Researcher: The target is an antitoxin Xre/MbcA/ParS-like toxin-binding domain-containing protein from the Burkholderia cepacia complex, possibly just one domain of it.

Target sequence: MIAGAVRREVTRQLLMIESQRESDSLRAVRAYARKVFGSTAIADRGLQRPSVRLGGESPVTWLQHHNDPAEVYGALDAIAYGTPV

Starting minibinder, 94 residues: HLSLRELFRIQRRLSRRIRRLRRRYRRAERRQNKAAGEYLEAKEEHGEEAPETKEALARVIRQARKADRVVEELGATFDEMHDVVDRIEEAVAQ

The predicted pose of the binder on its target:
């Protein structure tokens, strides 16, 4: 009875921590997109757009399914500045 | 059907256009902010209905429309870049 209540509270705290981490990663990527695209509206559109580079996923979906935002930054750079040689 | 060389040429052209459009947007944003500041000053000093305040408001609207047109062009250019980058990725993957 008391052990069950403690377990539920610990589980709740872990979910809050994980939610915060994903929010921080998405927040950083969104800030970068605004910087390189120059417009919040254009950045938000780009973050929702599927791309071949991300295996058909959007940047937002990629961050939900993977723990490596480096591919997202690479995808955004390709759009903002062009693919390096 | 475009070759990879042609796709890279298009990508470079779009990249140069994006840089120009980003500079234009930064200028339009500054002009819009300046016009907004002038409107607020006129409103505070002369009141909402004064000729000076109405003229300042017209400038705010004019600058906002200019900024909106640049955003539209920039967005369309980014959409073209998305397509070109996807086509390059597909060509490299084969």
């Amino acid at each position: 009875m008391i052990a069950g209540a403690v377990r539920r509270e610990v589980t709740r705290q872990l979910l809050m921590i994980e939610s915060q981490r994903e929010s921080d990663s998405l927040r950083a990527v969104r800030a970068y997109a605004r910087k390189v695209f120059g417009s919040t509206a254009i950045a938000d559109r780009g973050l929702q757009r599927p791309s071949v580079r991300l295996g058909g996923e959007s940047p937002v979906t990629w961050l939900q399914h993977h723990n490596d935002p480096a591919e997202v930054y690479g995808a955004l750079d390709a759009i903002a500045y062009g693919t390096p040689v | 059907h475009l070759s990879l060389r042609e796709l890279f040429r298009i990508q470079r052209r779009l990249s140069r256009r994006i840089r120009r459009l980003r500079r234009r947007y930064r200028r339009a944003e500054r002009r819009q902010n300046k016009a907004a500041g002038e409107y607020l000053e006129a409103k505070e000093e002369h009141g909402e209905e004064a000729p000076e305040t109405k003229e300042a408001l017209a400038r705010v609207i004019r600058q906002a429309r200019k900024a909106d047109r640049v955003v539209e062009e920039l967005g369309a250019t980014f959409d073209e870049m998305h397509d070109v980058v996807d086509r390059i990725e597909e060509a490299v993957a084969q």

How does this design sit?

Modeller: Every structure and outcome here is computed, not measured. The binder's first helix runs along exposed target backbone, hydrogen bonding through Q11, S15 and R22. On its second helix, L74, F78, M81 and H82 cover a hydrophobic patch formed by target F37, I42 and I79. Nearby, binder D79 and D83 meet target arginines, while binder D86, E89 and E90 gather around target V52.

Researcher: The first trial is F8R. This phenylalanine on the binder's first helix has no stable contact with the target. What happens?

Modeller: It brings a predicted gain and is carried forward. The arginine hydrogen bonds to the backbone of target V85, the last residue of that chain. A long polar side chain probably suits this exposed end better than a ring that cannot donate such a bond.

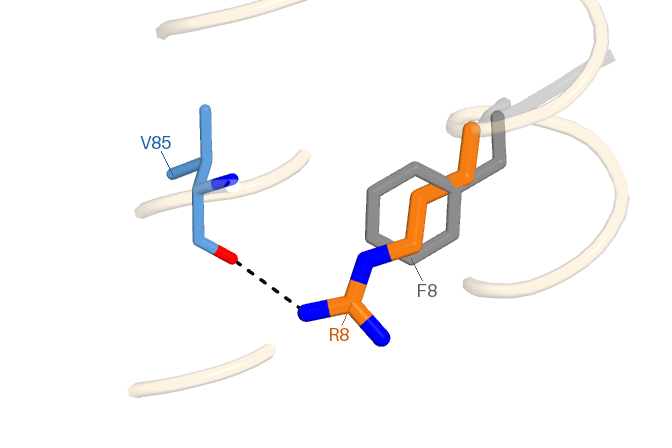
F8R beside target V85, with the old side chain gray, the new one orange and the target blue. The close-ups each come from a single predicted structure, whose polar contacts are dashed; the text goes by what most predictions agree on, which may be fewer bonds.

Researcher: What about M81I? Binder M81, on the second helix, rests against target I79.

Modeller: The calculation strongly disfavors it. Isoleucine still meets target I79, but binder S15 and R22 switch backbone partners. Its branched shape may fit less easily than flexible methionine, nudging the neighboring helix.

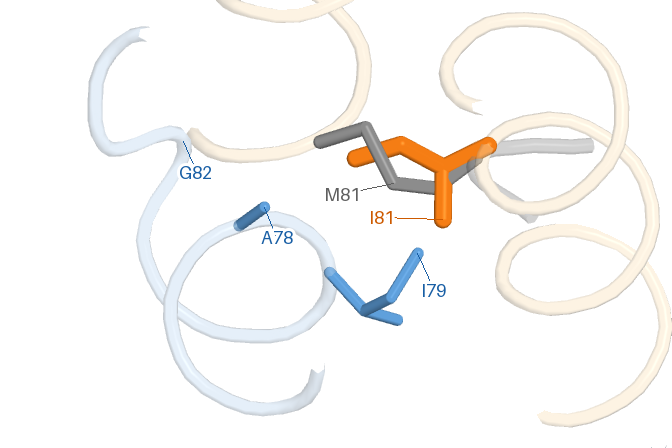
M81I with target A78, I79 and G82.

Researcher: Binder Q11 lies against target G82 and hydrogen bonds to the backbone of target T83. How does Q11V fare?

Modeller: It comes out level with the running best, so glutamine stays. Valine keeps the contact with target G82 and gives up the hydrogen bond, suggesting that this bond adds little.

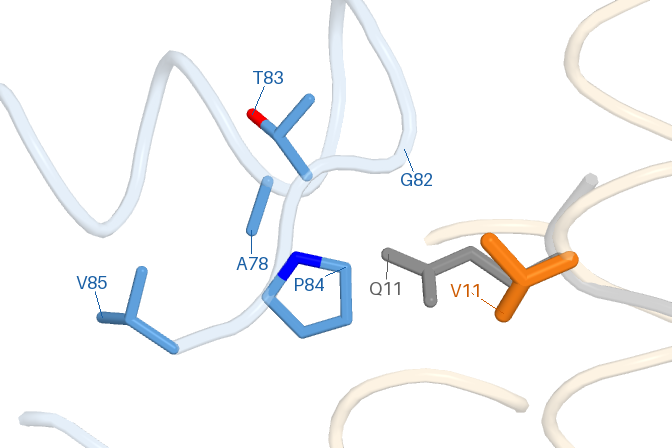
Q11V with target G82, T83 and their neighbors.

Researcher: Take R22K/Q32E, both on the first helix. Binder R22 now bonds to the backbone of target V36 and A80, while binder Q32 has no lasting contact.

Modeller: The pair outperforms the running best in silico and joins F8R. Lysine keeps the bond to target V36, loses the one to A80 and leans on target F37. The glutamate makes no stable contact. Lysine may fit better, or the added negative charge may help from a distance, but neither edit can be credited alone.

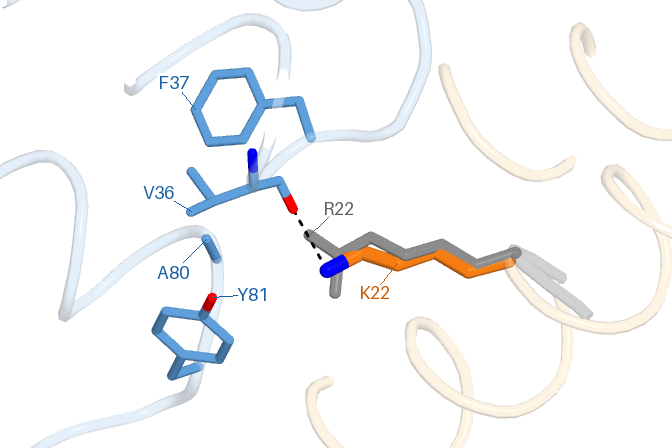
R22K with target V36, F37, A80 and Y81, the old binder overlaid on the new pose.

Researcher: And F78Y/E89R? Binder F78 sits among target F37, I42 and I79, and binder E89 touches target V52, R53 and V85.

Modeller: That is a large predicted loss. The binder can no longer be placed reliably, so its contacts are unknown. A hydroxyl in the hydrophobic patch could be costly, as could a positive charge beside target R53.

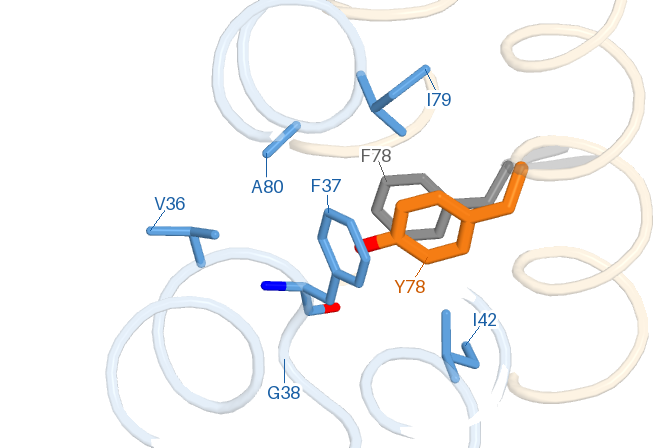
F78Y overlaid on the earlier design's pose, near target F37, I42 and I79.

Researcher: Binder H82 lies against target R49 and I79. What does H82Q do?

Modeller: It underperforms badly in silico. Glutamine reaches both of those residues, but binder V85 loses touch with target I79. The flat histidine ring may support the local packing in a way that a flexible amide cannot.

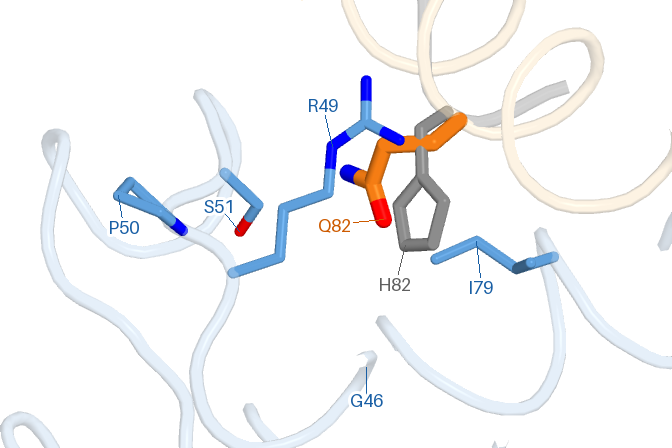
H82Q with target R49, I79 and nearby residues.

Researcher: Consider V71Y/D86I on the second helix. Binder V71 grazes target S39 and I42, and binder D86 both touches target V52 and bonds to its backbone.

Modeller: The pair is heavily disfavored by the calculation, and no trustworthy pose emerges. Tyrosine might crowd its site, and isoleucine cannot make aspartate's side-chain hydrogen bond, but the effects cannot be separated.

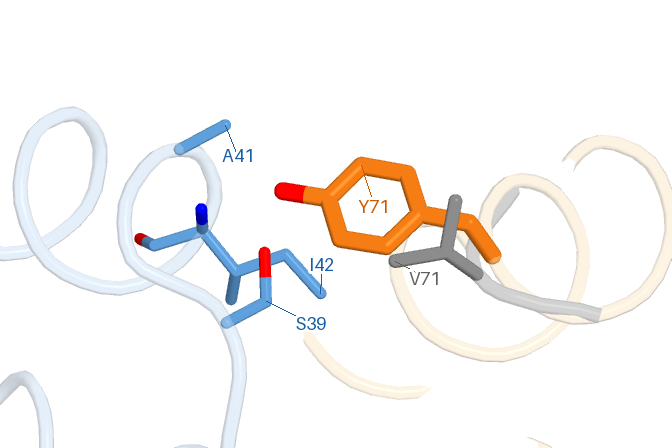
V71Y superimposed on the earlier design's pose, with target S39, A41 and I42.

Researcher: Binder D79 forms salt bridges with target R45 and R49. What comes of D79A?

Modeller: A large predicted loss. Alanine is left with only a hydrogen bond from its backbone to target R49. The acid's pairing with this positively charged part of the target therefore seems important.

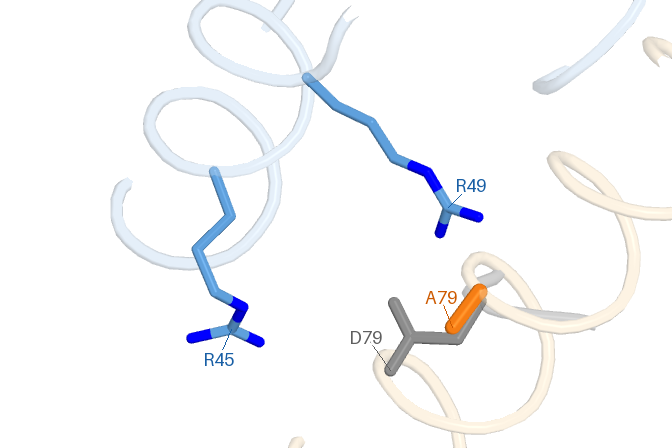
D79A with target R45 and R49.

Researcher: How about V71E, at the binder valine that skims target S39 and I42?

Modeller: The calculation favors it, and the running best now carries F8R/R22K/Q32E/V71E. Glutamate lies against both residues and hydrogen bonds to target S39, while binder Y25 settles onto target G38 and S39. This edge of the patch seems to suit a carbon stem with a polar tip.

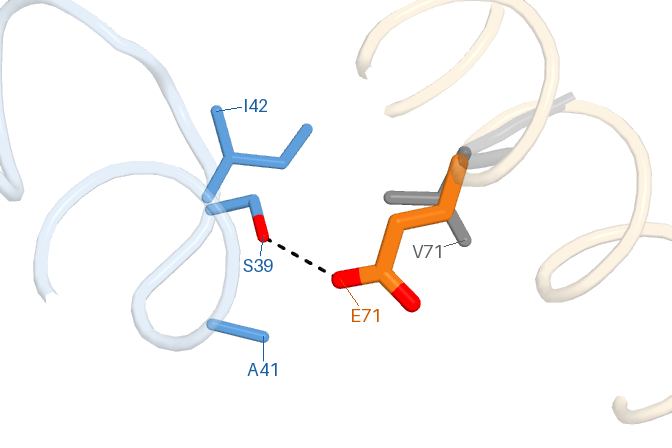
V71E with target S39, A41 and I42.

Researcher: Next is G75K/F78Q. Binder G75 lightly brushes target I42 and R45, and binder F78 covers target F37, I42 and I79.

Modeller: This underperforms the running best by a wide margin in silico. Glutamine retains only target F37. Lysine reaches target I42 and R45 but puts its charge near that arginine. Both repulsion and lost hydrophobic packing could contribute.

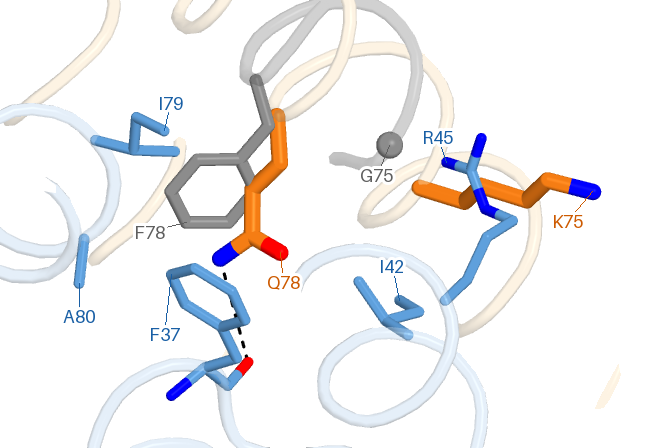
G75K/F78Q with target F37, I42, R45 and I79.

Researcher: What of H82W/E90T? The binder's histidine contacts target R49 and I79, and its glutamate contacts target V52.

Modeller: The prediction is essentially unchanged, and neither edit is kept. Tryptophan holds the histidine's partners and adds target G46 and S51, while threonine hardly reaches target V52. Another aromatic ring appears acceptable here, though the edits might offset each other.

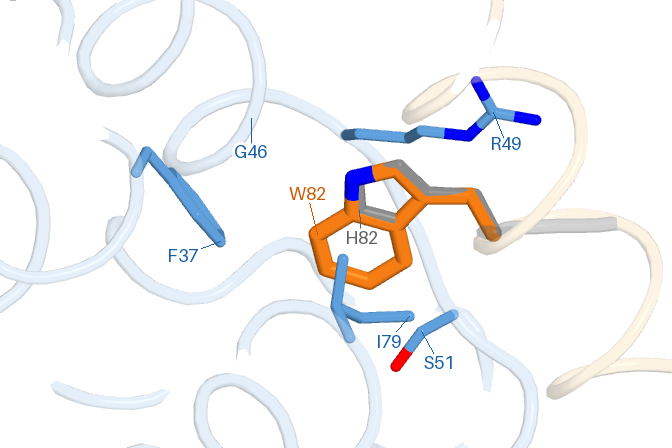
H82W with target G46, R49, S51 and I79.

Researcher: And H82D, at that same position against target R49 and I79?

Modeller: It is strongly disfavored by the calculation. Aspartate keeps both contacts and even forms a salt bridge with target R49, so the contacts alone do not explain it. Taken with glutamine and tryptophan, it suggests that a ring matters more here than charge pairing.

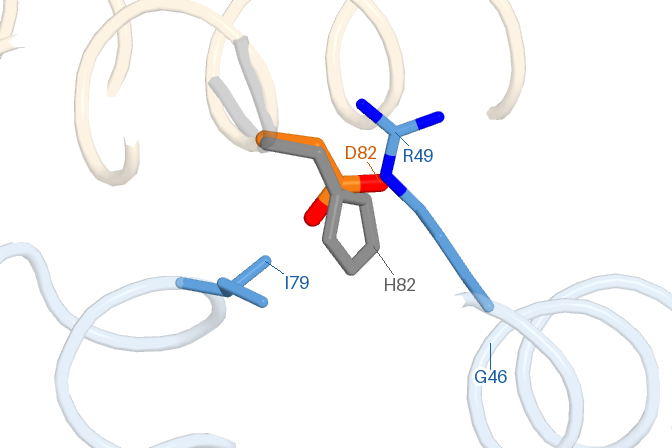
H82D with target G46, R49 and I79.

Researcher: Binder E71 bonds to target S39 and lies along target I42, and binder E90 touches target V52. How does E71T/E90A compare?

Modeller: The predicted loss is large. Threonine keeps only target I42, and alanine scarcely meets target V52. Binder R8 also loses its hydrogen bond, and binder Y25 leaves target G38. Threonine may be too short to do glutamate's job, although this trial does not isolate it.

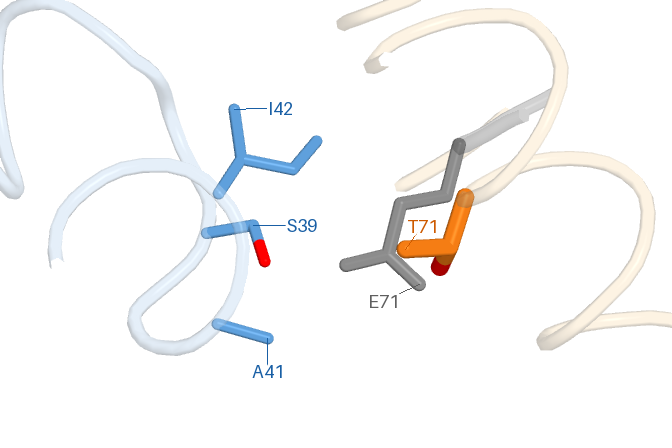
E71T with target S39, A41 and I42.

Researcher: D86R replaces the binder aspartate that touches target V52 and bonds to its backbone. What follows?

Modeller: It underperforms in silico. The hydrogen bond goes, arginine only grazes target V52, and binder E90 loses that contact too. A positive charge may be unwelcome beside a loop carrying target R49 and R53.

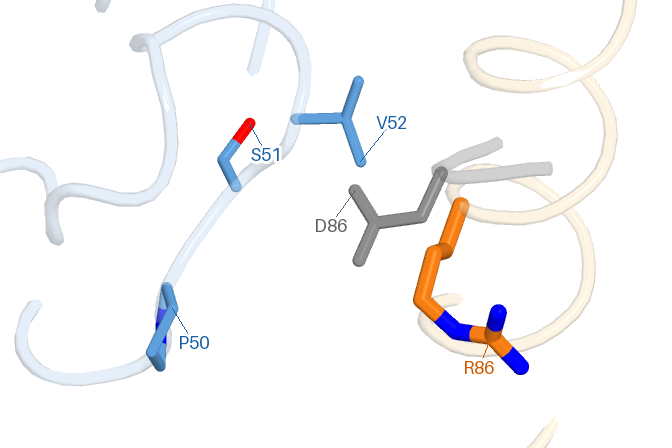
D86R with target P50, S51 and V52.

Researcher: What about E90V, where the binder's glutamate rests on target V52?

Modeller: The calculation sees no real difference, so glutamate remains. Valine makes the same contact, which suggests that this position does not need a charge.

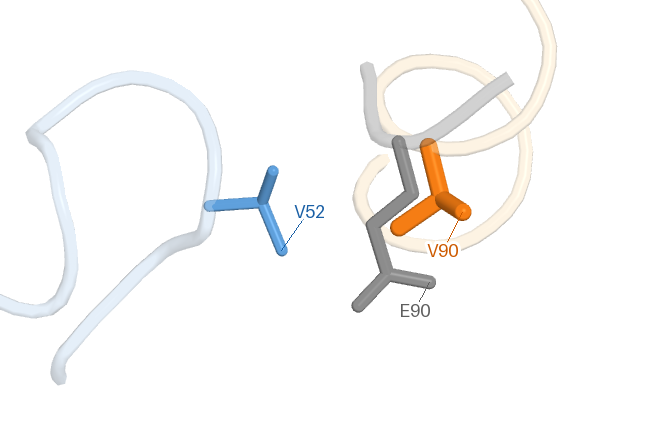
E90V with target V52.

Researcher: Binder S15 hydrogen bonds to the backbone of target Y81. What does S15A do?

Modeller: It roughly ties with the running best and is not adopted. Alanine has only faint contact with target Y81 and G82. Either the bond is worth little, or alanine's preference for helices makes up for it.

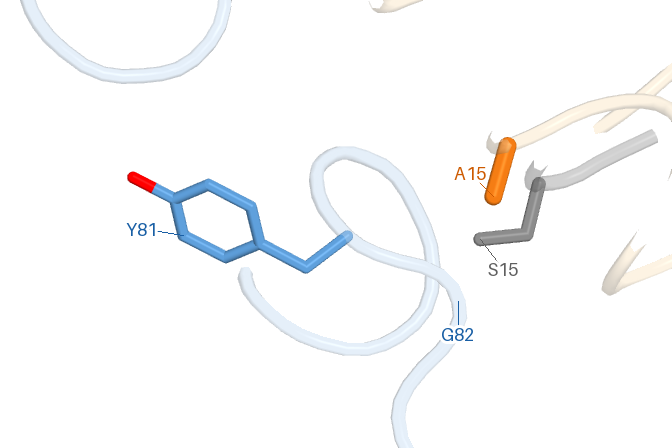
S15A with target Y81 and G82.

Researcher: Now M81R/E89M. Binder M81 meets target I79, and binder E89 meets target V52, R53 and V85.

Modeller: Together they give a steep predicted loss. Arginine bonds to the backbone of target I79 and A80 and touches target Y81, while the new methionine keeps only target R53. Binder F78 and V85 both come away from target I79. The new hydrogen bonds probably cannot repay the disturbed packing, though either edit could be responsible.

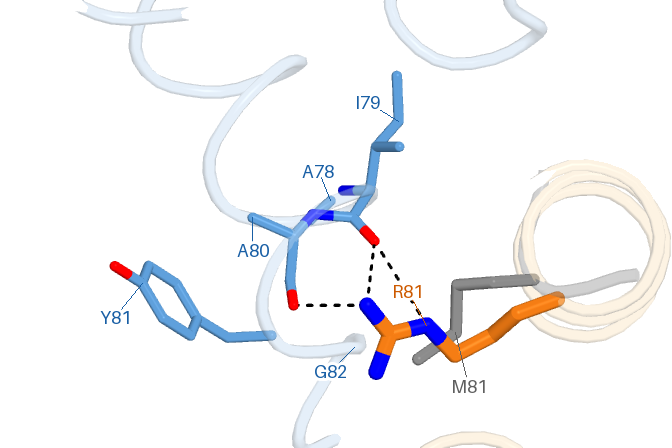
M81R with target I79, A80, Y81 and their neighbors.

Researcher: Binder K22 bonds to the backbone of target V36. How does K22A fare?

Modeller: The calculation disfavors it. Alanine touches target F37 but loses the bond. Binder I18 and R19 pick up contacts, while binder S15 loses its hydrogen bond. A long donor that reaches the target backbone seems useful at position 22.

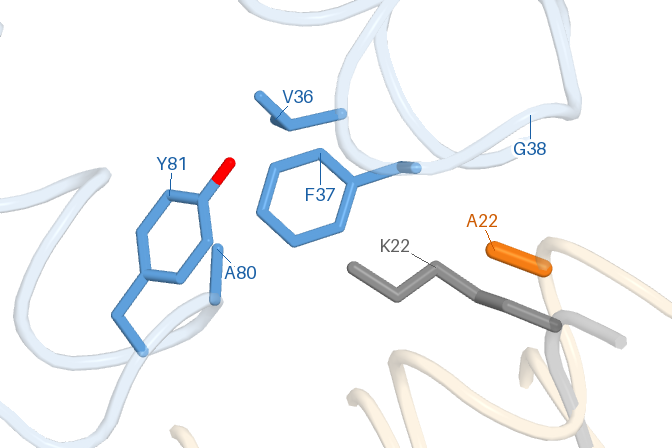
K22A with target V36, F37, A80 and Y81.

Researcher: And S15Y/D86W? The binder's serine bonds to the backbone of target Y81, and its aspartate to that of target V52.

Modeller: The result is about even in silico, so the running best stands. Both bonds disappear, but tyrosine lies on target A80 and Y81, and tryptophan spreads over target P50, S51 and V52. Binder E89 also gains a salt bridge with target R53. These additions may balance what is lost.

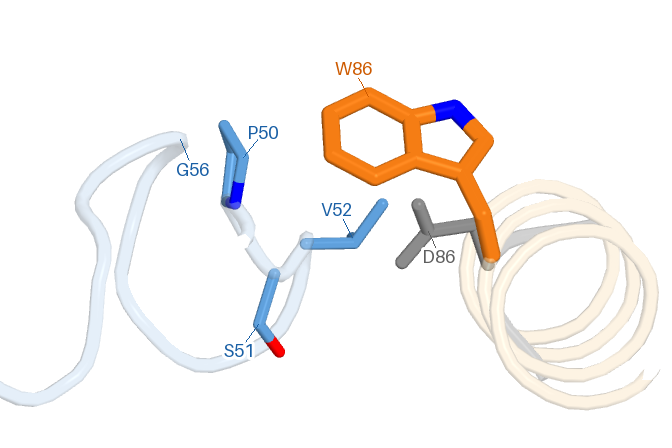
D86W with target P50, S51, V52 and G56.

Researcher: Which design is best overall?

Modeller: The one carrying F8R/R22K/Q32E/V71E. It far outperforms the start in silico, and its interface is predicted with confidence.

Its sequence is: HLSLRELRRIQRRLSRRIRRLKRRYRRAERRENKAAGEYLEAKEEHGEEAPETKEALARVIRQARKADRVEEELGATFDEMHDVVDRIEEAVAQ

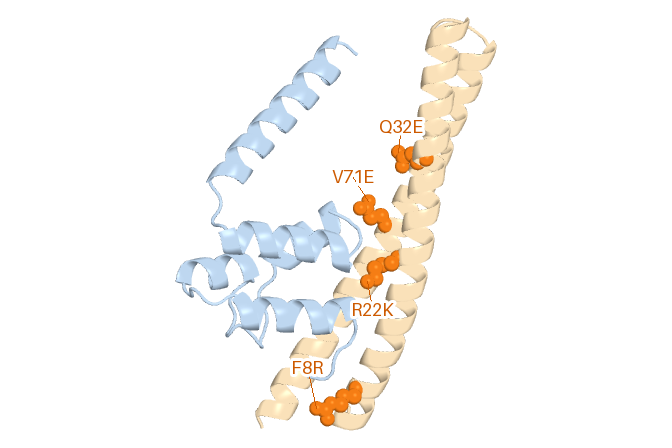
The whole final complex, with the target pale blue, the binder pale orange and the side chains that differ from the start as orange spheres.

Researcher: So what does this target want from a binder?

Modeller: The predictions favor a closely fitted core over target F37, I42 and I79. On the binder, that means flexible methionine at 81, a ring such as histidine at 82, and probably phenylalanine at 78, which changes only in paired edits. Around this core they favor an acid at 79 facing target R49, glutamate at 71 reaching target S39, and long hydrogen-bond donors at 8 and 22 for the target backbone. Binder positions 11, 15 and 90 look more tolerant.

The predictions argue against isoleucine at binder position 81, glutamine or aspartate at 82, and trimming 79 or 22 to alanine. They also caution against new positive charges along the binder's second helix, directly at 86 and less certainly at 75, 81 and 89, where the evidence comes from paired edits. An extra hydrogen bond or salt bridge does not appear to make up for disturbing the core.